The target is a DUF6908 domain-containing protein from the PVC group of bacteria, and the sequence shown may be just one domain of it. The site spans a helical face, neighbouring strands and their loops, mixing hydrophobic and charged side chains. The binder is a nanobody (VHH) of 116 residues.

Target sequence: MKALNKNTQAILDRLIAIAKAGGGHTKIDNAPGHFMAACVEIIGKVDGHNDLVSVAHYGEQNGDAMRDPDIVFEVSEIHAWPISYRNDYMGINNEAVEYDENGMFHGCRRKMQADITDCANMLLRNIAAQQGI

Starting nanobody: QVQLQESGGGLVQAGGSLRLSCAASGNISSIIVTGWYRQAPGKEREFVAGIWDDVTNYADSVKGRFTISRDNAKNTVYLQMNSLKPEDTAVYYCAAVLKNELTMYWGQGTQVTVSS

Structure prediction before any mutation:
């Protein structure tokens, strides 16, 4: 699996810390009217110990919340890997990393997972710049 | 840095078929997702079909009738539209997402008109 680069890993760690202080969820909206809010949520665990963390921008279409995008990360003590990418405007909801019923690794579309990491590095850098974090 | 050119639109009778093409040029090695979208008059643009590597996704309204495919040698993505209905009438747009960029690139659109 392709991990985040060091600078974007640090951004994700800060976002996770903020979400934990907010009870597992936060909405960061420091430039309303200019940039979308960043939503960060701890949504579960895999491999017994690793958190699943969603980082998303939301838009709206016909009163429905639209993920643009929502990237989920598996976070370990060592590094983080994005595992899925969802964009409701593009009709994409793809899990590059799959887990079994016990939350254990089951398979990986390695090329897709690596491409999601490239998107995630950009998303996290953009969030940091846009939101001042 | 990517240009998308749709083609293959036109007028067709209900029950007929069309194939749309989206030819990409420019920094095409960075494209990770290509999709088709449509906008009928007075409505918002909606997702039709998308392809990422070998994974395809379809809107419920077109499943079983439309097929998205990719020819990497031609840098072209196709939308095969079968069993067309008047409600499929719209301007069809191609769009792409590049790795390392979150900006979607859009084509100019091609009109599909399905007569009853």
């Amino acid at each position: 699996m392709k991990a985040l680069n060091k600078n974007t890993q640090a951004i994700l760690d800060r976002l996770i810390a903020i979400a934990k202080a907010g009870g597992g969820h936060t909405k960061i909206d420091n430039a309303p009217g200019h940039f979308m809010a960043a939503c960060v949520e701890i949504i579960g665990k895999v491999d017994g110990h690793n958190d699943l963390v969603s980082v998303a921008h939301y838009g709206e279409q016909n009163g429905d919340a639209m993920r643009d995008p929502d990237i989920v990360f598996e976070v370990s003590e060592i590094h983080a890997w994005p595992i899925s990418y969802r964009n409701d405007y593009m009709g994409i909801n793809n899990e590059a990393v799959e887990y079994d019923e016990n939350g254990m690794f089951h398979g990986c579309r390695r090329k897709m997972q690596a491409d999601i990491t490239d998107c995630a590095n950009m998303l996290l850098r953009n969030i940091a710049a846009q939101q001042g974090i | 840095q990517v240009q998308l050119q749709e083609s293959g639109g036109g007028l067709v009778q209900a029950g007929g078929s069309l194939r749309l093409s989206c030819a990409a040029s420019g920094n095409i090695s960075s494209i990770i997702v290509t999709g088709w979208y449509r906008q009928a008059p007075g409505k918002e643009r909606e997702f039709v079909a998308g392809i990422w590597d070998d994974v395809t996704n379809y809107a419920d309204s077109v499943k079983g009738r439309f097929t998205i495919s990719r020819d990497n040698a031609k840098n072209t993505v196709y939308l095969q539209m079968n069993s067309l209905k008047p409600e499929d009438t719209a301007v069809y747009y191609c769009a792409a997402v590049l790795k390392n960029e979150l900006t979607m690139y859009w084509g100019q659109g091609t009109q599909v008109t399905v007569s009853s």

Numbering is sequential along each chain, not an antibody scheme. Every structure and binding verdict here comes from computation rather than experiment. Residues belong to the nanobody unless marked as the target's, and each design is made from, and compared with, the best design so far.

## Design 1: Positions 32 and 34

Problem: If the I32L+T34S variant were built, would it beat the starting nanobody at binding the target?

Solution: Probably not; it is predicted to fall short. In CDR1, I32 originally rests against target D115, while T34 makes no lasting contact. The variant cannot be placed reliably on the target, so contacts offer no explanation. The starting design stays.

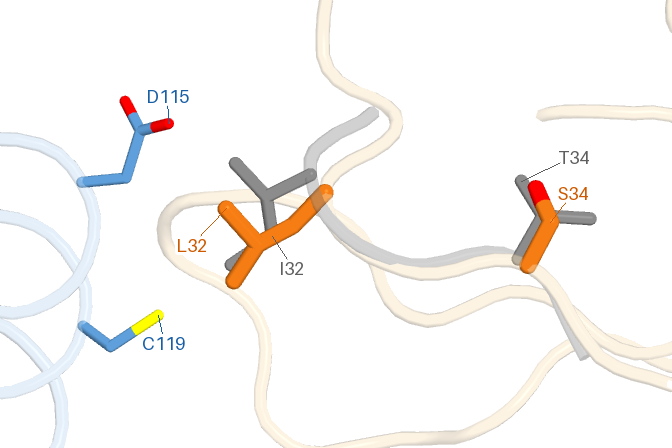
I32L+T34S near target D115 and C119, with old side chains gray, new ones orange and target residues blue. Dashes in these pictures mark polar contacts in a single prediction; the discussion ignores those that don't recur across predictions.

## Design 2: Positions 57 and 100

Problem: Might N57T+N100T be expected to bind more poorly?

Solution: No; predicted binding is similar. In CDR2, the shorter T57 gives up the hydrogen bond to target N94, and in CDR3, T100 stays peripheral. Elsewhere, K99 gains a salt bridge to target D115 and L102 meets target N126, perhaps offsetting the loss. Neither mutation is kept.

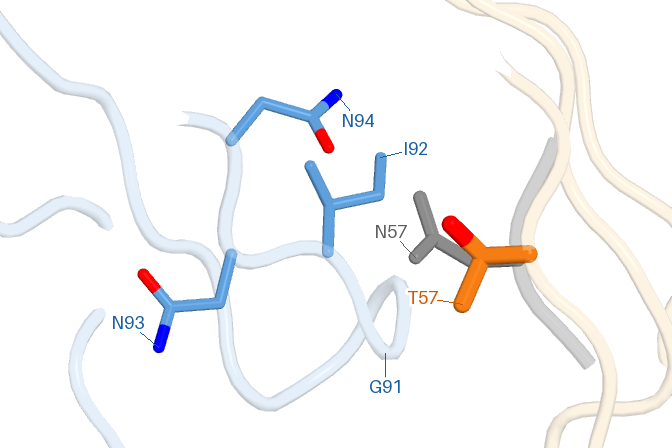
N57T beside target G91, I92, N93 and N94.

## Design 3: Positions 32 and 54

Problem: What is the verdict on I32V+D54L: tighter, looser or the same binding?

Solution: Looser, by prediction. Valine shortens the side chain lying against target D115, and leucine removes the charge that pairs CDR2's D54 with target R109. Either could matter, but no dependable pose emerges to tell them apart. Both are dropped.

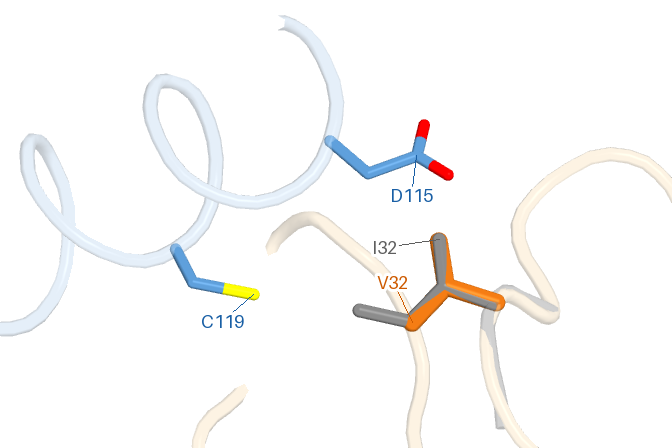
I32V near target D115 and C119.

## Design 4: Positions 97 and 101

Problem: Would V97I+E101D, once built, outdo the best design so far?

Solution: Most likely, yes, according to the prediction. In CDR3, I97 keeps valine's contact with target M90 while offering more hydrophobic surface, and D101 now grazes target M122. Framework Y37 gains packing and a backbone hydrogen bond with target Y89, and K99 pairs with target D115, although N57 loses its bond to target N94. The benefit may come from this wider resettling. Both mutations carry forward.

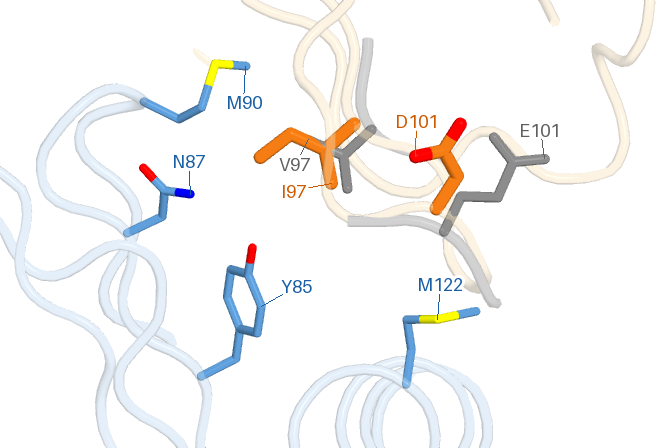
V97I+E101D with target Y85, N87, M90 and M122.

## Design 5: Positions 54 and 95

Problem: Should we expect D54Y+A95R to bind more poorly?

Solution: Yes, much poorer binding is expected. Tyrosine cannot reproduce D54's salt bridge to target R109, and arginine puts a long, charged chain where little A95, at the base of CDR3, meets target M90. Crowding is plausible, though the variant has no trustworthy pose to confirm it. Neither is kept.

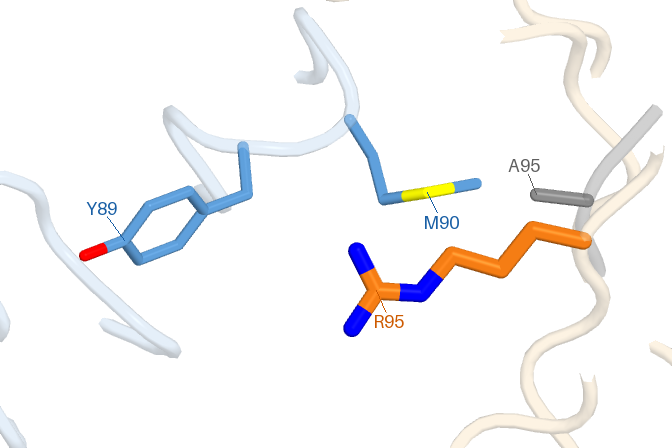
A95R beside target Y89 and M90.

## Design 6: Positions 33, 52, 95 and 99

Problem: Is V33F+W52Y+A95D+K99Y predicted to bind more tightly, more loosely or the same?

Solution: Far more loosely, in the prediction. Beforehand, V33 and A95 touch target M90, W52 covers target Y85, I92, M112 and I116, and K99 pairs with target D115. The mutations reshape the hydrophobic contacts, put an acid beside methionine and remove a positive charge. With no reliable placement, the cause cannot be narrowed down. All are discarded.

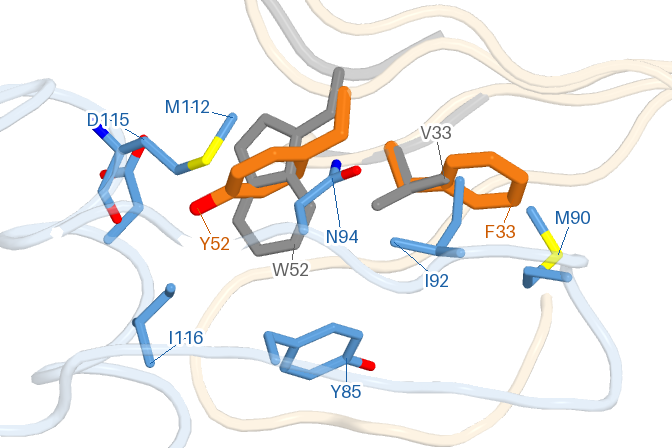
W52Y+V33F laid onto the earlier design's pose, near target Y85, M90, I92 and M112.

## Design 7: Positions 54 and 101

Problem: Assuming D54R+D101F were built, would it beat the best design so far?

Solution: Probably not; it is modelled as weaker. R54 loses the salt bridge to target R109, whose charge it now shares. F101 finds target Y85 and C119, and N57 regains its bond to target N94, but V33 leaves target M90 and Y37 leaves target Y89. The new aromatic contact apparently does not repay these losses. Both are dropped.

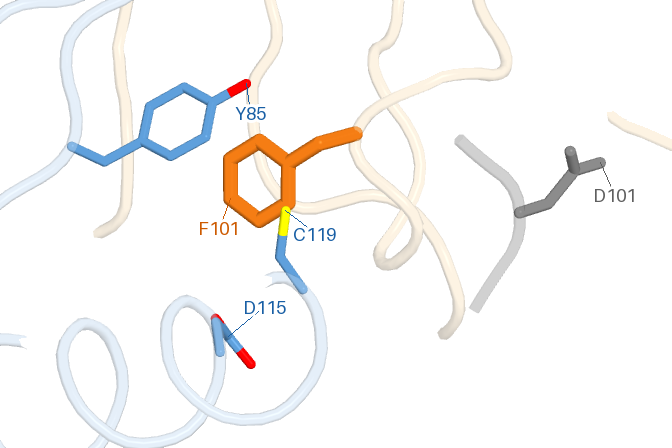
D101F with target Y85, D115 and C119, the old binder laid onto the new pose.

## Design 8: Positions 53, 54, 95 and 99

Problem: Might D53P+D54S+A95L+K99R be expected to bind less well?

Solution: Yes, far weaker binding is expected. Proline removes an acid near the like-charged target D115 but constrains the CDR2 backbone. Serine gives up the charge facing target R109, leucine adds bulk by target M90, and arginine enlarges the basic group facing target D115. No credible pose results, so these effects cannot be separated. None is kept.

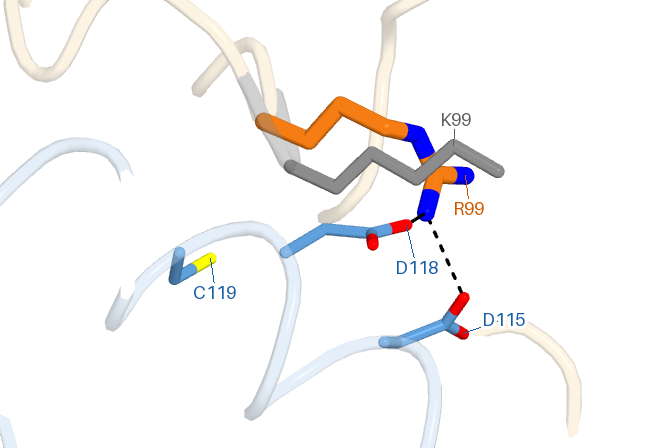
K99R near target D115, D118 and C119.

## Design 9: Positions 28 and 100

Problem: What is the call on I28T+N100S: tighter, looser or unchanged?

Solution: Tighter, as computed. Position 28 in CDR1 stays off the target, and S100 only brushes target M122, as asparagine does. I97 picks up target N87, but the contacts say little about the gain; an indirect effect on loop shape is possible. Both mutations carry forward.

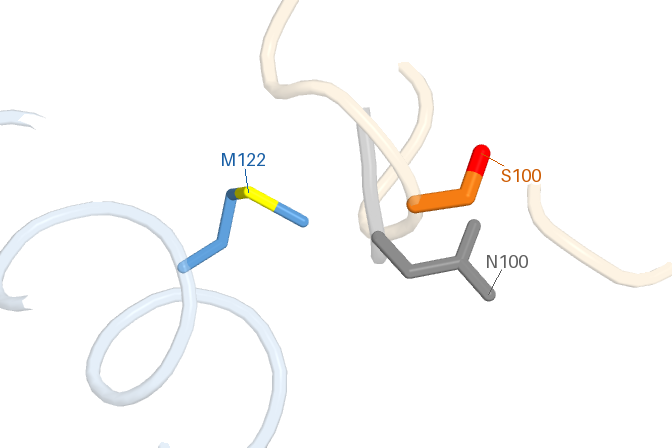
N100S beside target M122.

## Design 10: Positions 34 and 97

Problem: Would a T34Q+I97L variant outbind the best design so far?

Solution: Probably not; they are predicted to be even. Q34 loses threonine's faint touch on target M90. L97 keeps target M90 and trades target N87 for Y85, while Y37 lets go of target Y89 and A95 of target M90. Position 97 seems to accept either hydrophobic isomer. Neither mutation is adopted.

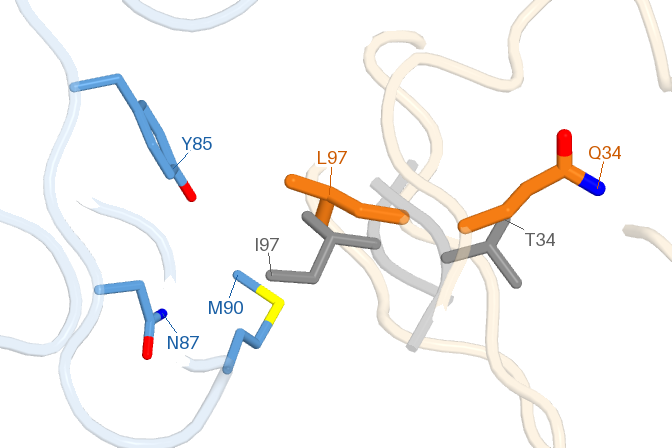
I97L+T34Q with target Y85, N87 and M90.

## Design 11: Positions 33 and 53

Problem: Is poorer binding to be expected from V33F+D53N?

Solution: Yes, it is predicted to be much poorer. N53 replaces repulsion from target D115 with a hydrogen bond, but forfeits the salt bridge to target K111. F33 still touches target M90 and I92, yet Y37 loses target Y89 and framework F47 loses target M90. The larger ring may push the framework away, though its effect is not isolated. Both are rejected.

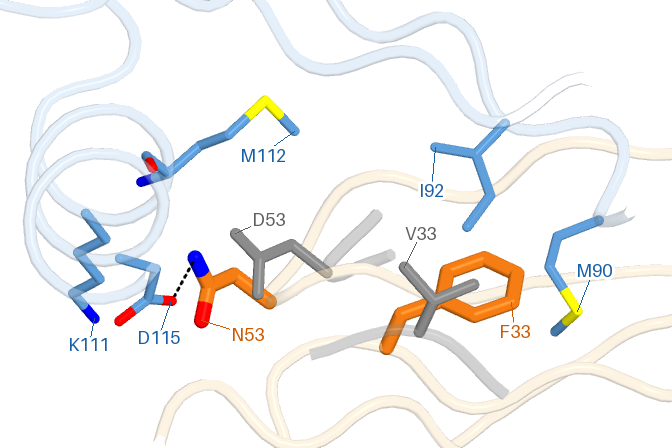
D53N+V33F with target M90, I92, K111, M112 and D115.

## Design 12: Positions 100 and 101

Problem: Does S100T+D101Y come out tighter, looser or the same?

Solution: Looser, the modelling says. Both CDR3 positions only skim target M122 before and after, so the added bulk buys no packing. A95 slips off target M90, but otherwise the contacts leave the decline unexplained. Neither is kept.

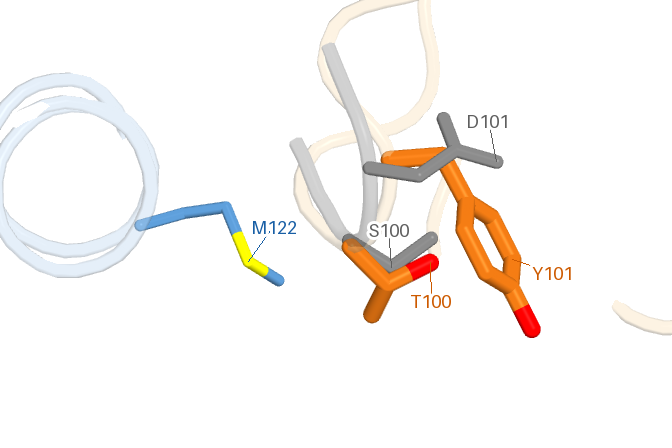
S100T+D101Y beside target M122.

## Design 13: Positions 32, 34, 52 and 56

Problem: If I32L+T34S+W52L+T56A were built, would it beat the best design so far?

Solution: Most likely, yes; stronger binding is predicted. L52 keeps target Y85, I92 and M112 while giving up I116. L32 now reaches target Y85 and C119 as well as D115, and V33 also meets target Y85. S34 and A56 contribute little direct contact. D53 swaps its salt bridge to target K111 for contact with M112, and Y37 releases target M90.

I32L+T34S is predicted to weaken the starting design, so context matters. Removing the bulky tryptophan may let CDR1 settle around target Y85, but no variant tests that alone. All four carry forward.

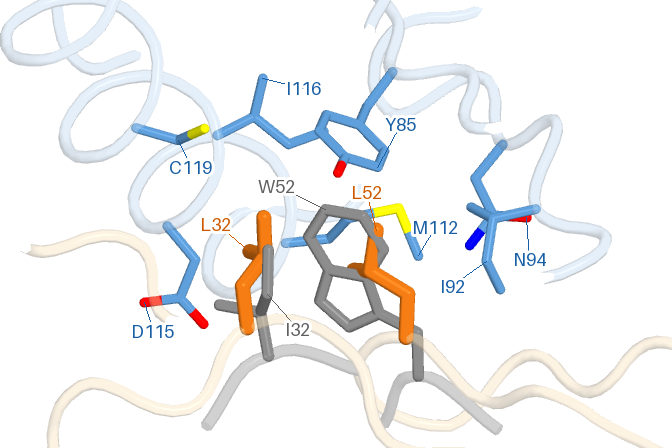
W52L+I32L among target Y85, I92, M112, D115, I116 and C119.

## Design 14: Positions 32 and 100

Problem: Might L32F+S100P be expected to bind more poorly?

Solution: Yes, poorer binding is expected. F32 adds target I116 to leucine's contacts, and P100 remains marginal. Y37 returns to target M90 and framework E44 bonds to target N62, but N57 loses its backbone hydrogen bond to target G91 and I97 loses target M90. The ring or the rigid proline may tilt the binder. Both are dropped.

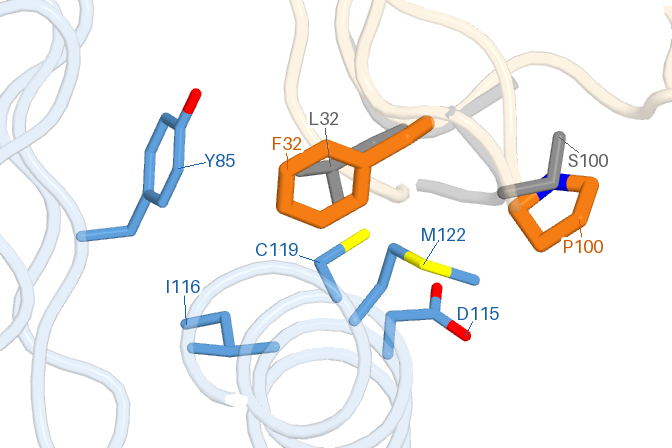
L32F+S100P with target Y85, D115, I116, C119 and M122.

## Design 15: Positions 96 and 99

Problem: What is the verdict on A96S+K99Y: tighter, looser or the same?

Solution: Much looser, by prediction. In CDR3, position 96 hardly engages target M90 either way. Y99 still lies against target D118 and C119, but lacks lysine's salt bridges to target D115 and D118; L102 also loses target C119. Leaving this acidic helix face without its positive partner is the likeliest cause. Neither is retained.

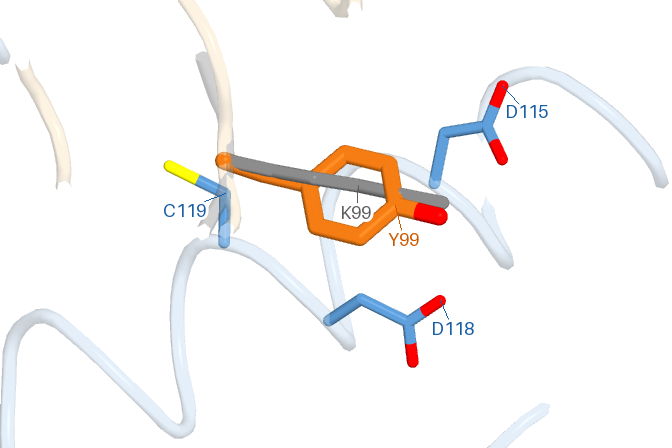
K99Y facing target D115, D118 and C119.

## Design 16: Positions 54 and 55

Problem: Would D54L+V55A, if made, surpass the best design so far?

Solution: Probably not; it is computed to fall short. L54 drifts out of contact, ending the salt bridge to target R109, and A55 only grazes target N94 and M112, where valine fits snugly. CDR2 gives up both charge pairing and packing, and either may contribute. Both are discarded.

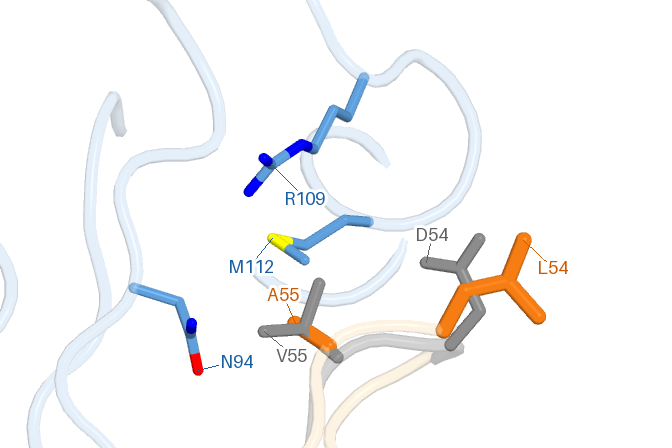
V55A+D54L with target N94, R109 and M112.

## Design 17: Positions 52 and 100

Problem: Should L52I+S100P be expected to bind less well?

Solution: Yes, weaker binding is predicted. I52 keeps target I92 and M112 but trades Y85 for N94. L32 and V33 also lose target Y85, and L32 loses target C119. P100 sits closer against target M122, while Y37 and E44 gain the same contacts as in design 14. Isoleucine's branching near the backbone may unsettle the cluster around target Y85, although the proline, common to both designs, is also suspect. Neither is kept.

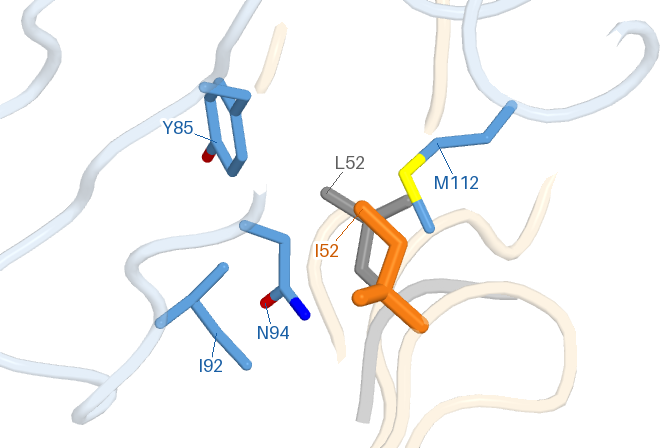
L52I among target Y85, I92, N94 and M112.

## Design 18: Positions 33 and 102

Problem: Is V33L+L102D tighter, looser or the same?

Solution: Far looser, as modelled. L33 retains target Y85 and M90 but loses I92. In CDR3, D102 abandons leucine's patch of target C119, M122 and L123, and merely brushes target H57. A charged group suits that hydrophobic patch poorly, which probably accounts for part of the drop. Both are rejected.

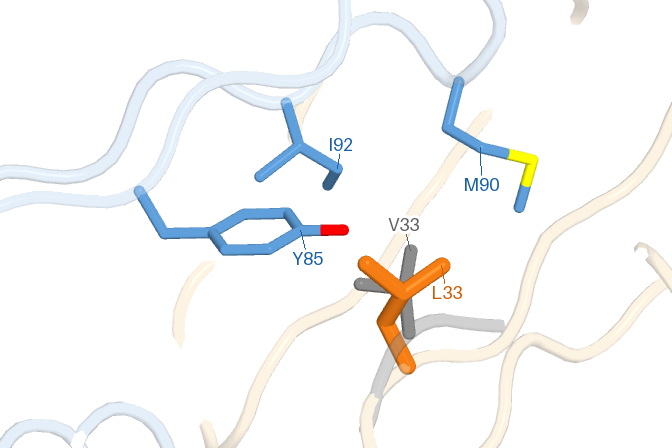
V33L with target Y85, M90 and I92.

## What the target wants

The best overall is design 13, carrying I28T+I32L+T34S+W52L+T56A+V97I+N100S+E101D. It is predicted to bind far better than the start, with moderate confidence in the modelled interface.

Final nanobody: QVQLQESGGGLVQAGGSLRLSCAASGNTSSILVSGWYRQAPGKEREFVAGILDDVANYADSVKGRFTISRDNAKNTVYLQMNSLKPEDTAVYYCAAILKSDLTMYWGQGTQVTVSS

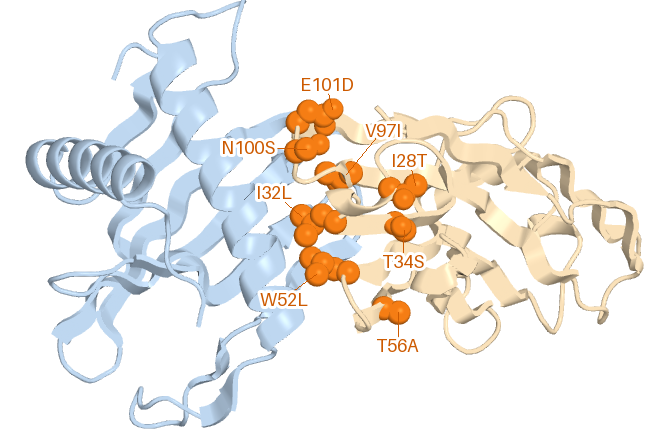
The final complex, with the target pale blue, the binder pale orange and side chains that differ from the start as orange spheres.

The predictions favor modestly sized hydrophobic side chains at the centre: L32, V33 and L52 around target Y85, with V33 and L52 also covering target I92. Target M90 is met by A95, isoleucine or leucine at 97, F47 and M104, while Y37 bonds to the backbone of target Y89. L102 covers the helical patch at target C119, M122 and L123, and V55 lies against target M112.

They also favor complementary charges: K99 against target D115 and D118, and D54 against target R109. Every design replacing either is predicted to bind less well.

Since mutations always come in groups, the cautions are inferences. The predictions favor avoiding larger side chains at 33 and 95, an acid at 102, proline at 100 and aromatic rings at 32, 99 and 101. They also favor judging neighbours together, since the same CDR1 mutations fare differently once their surroundings change.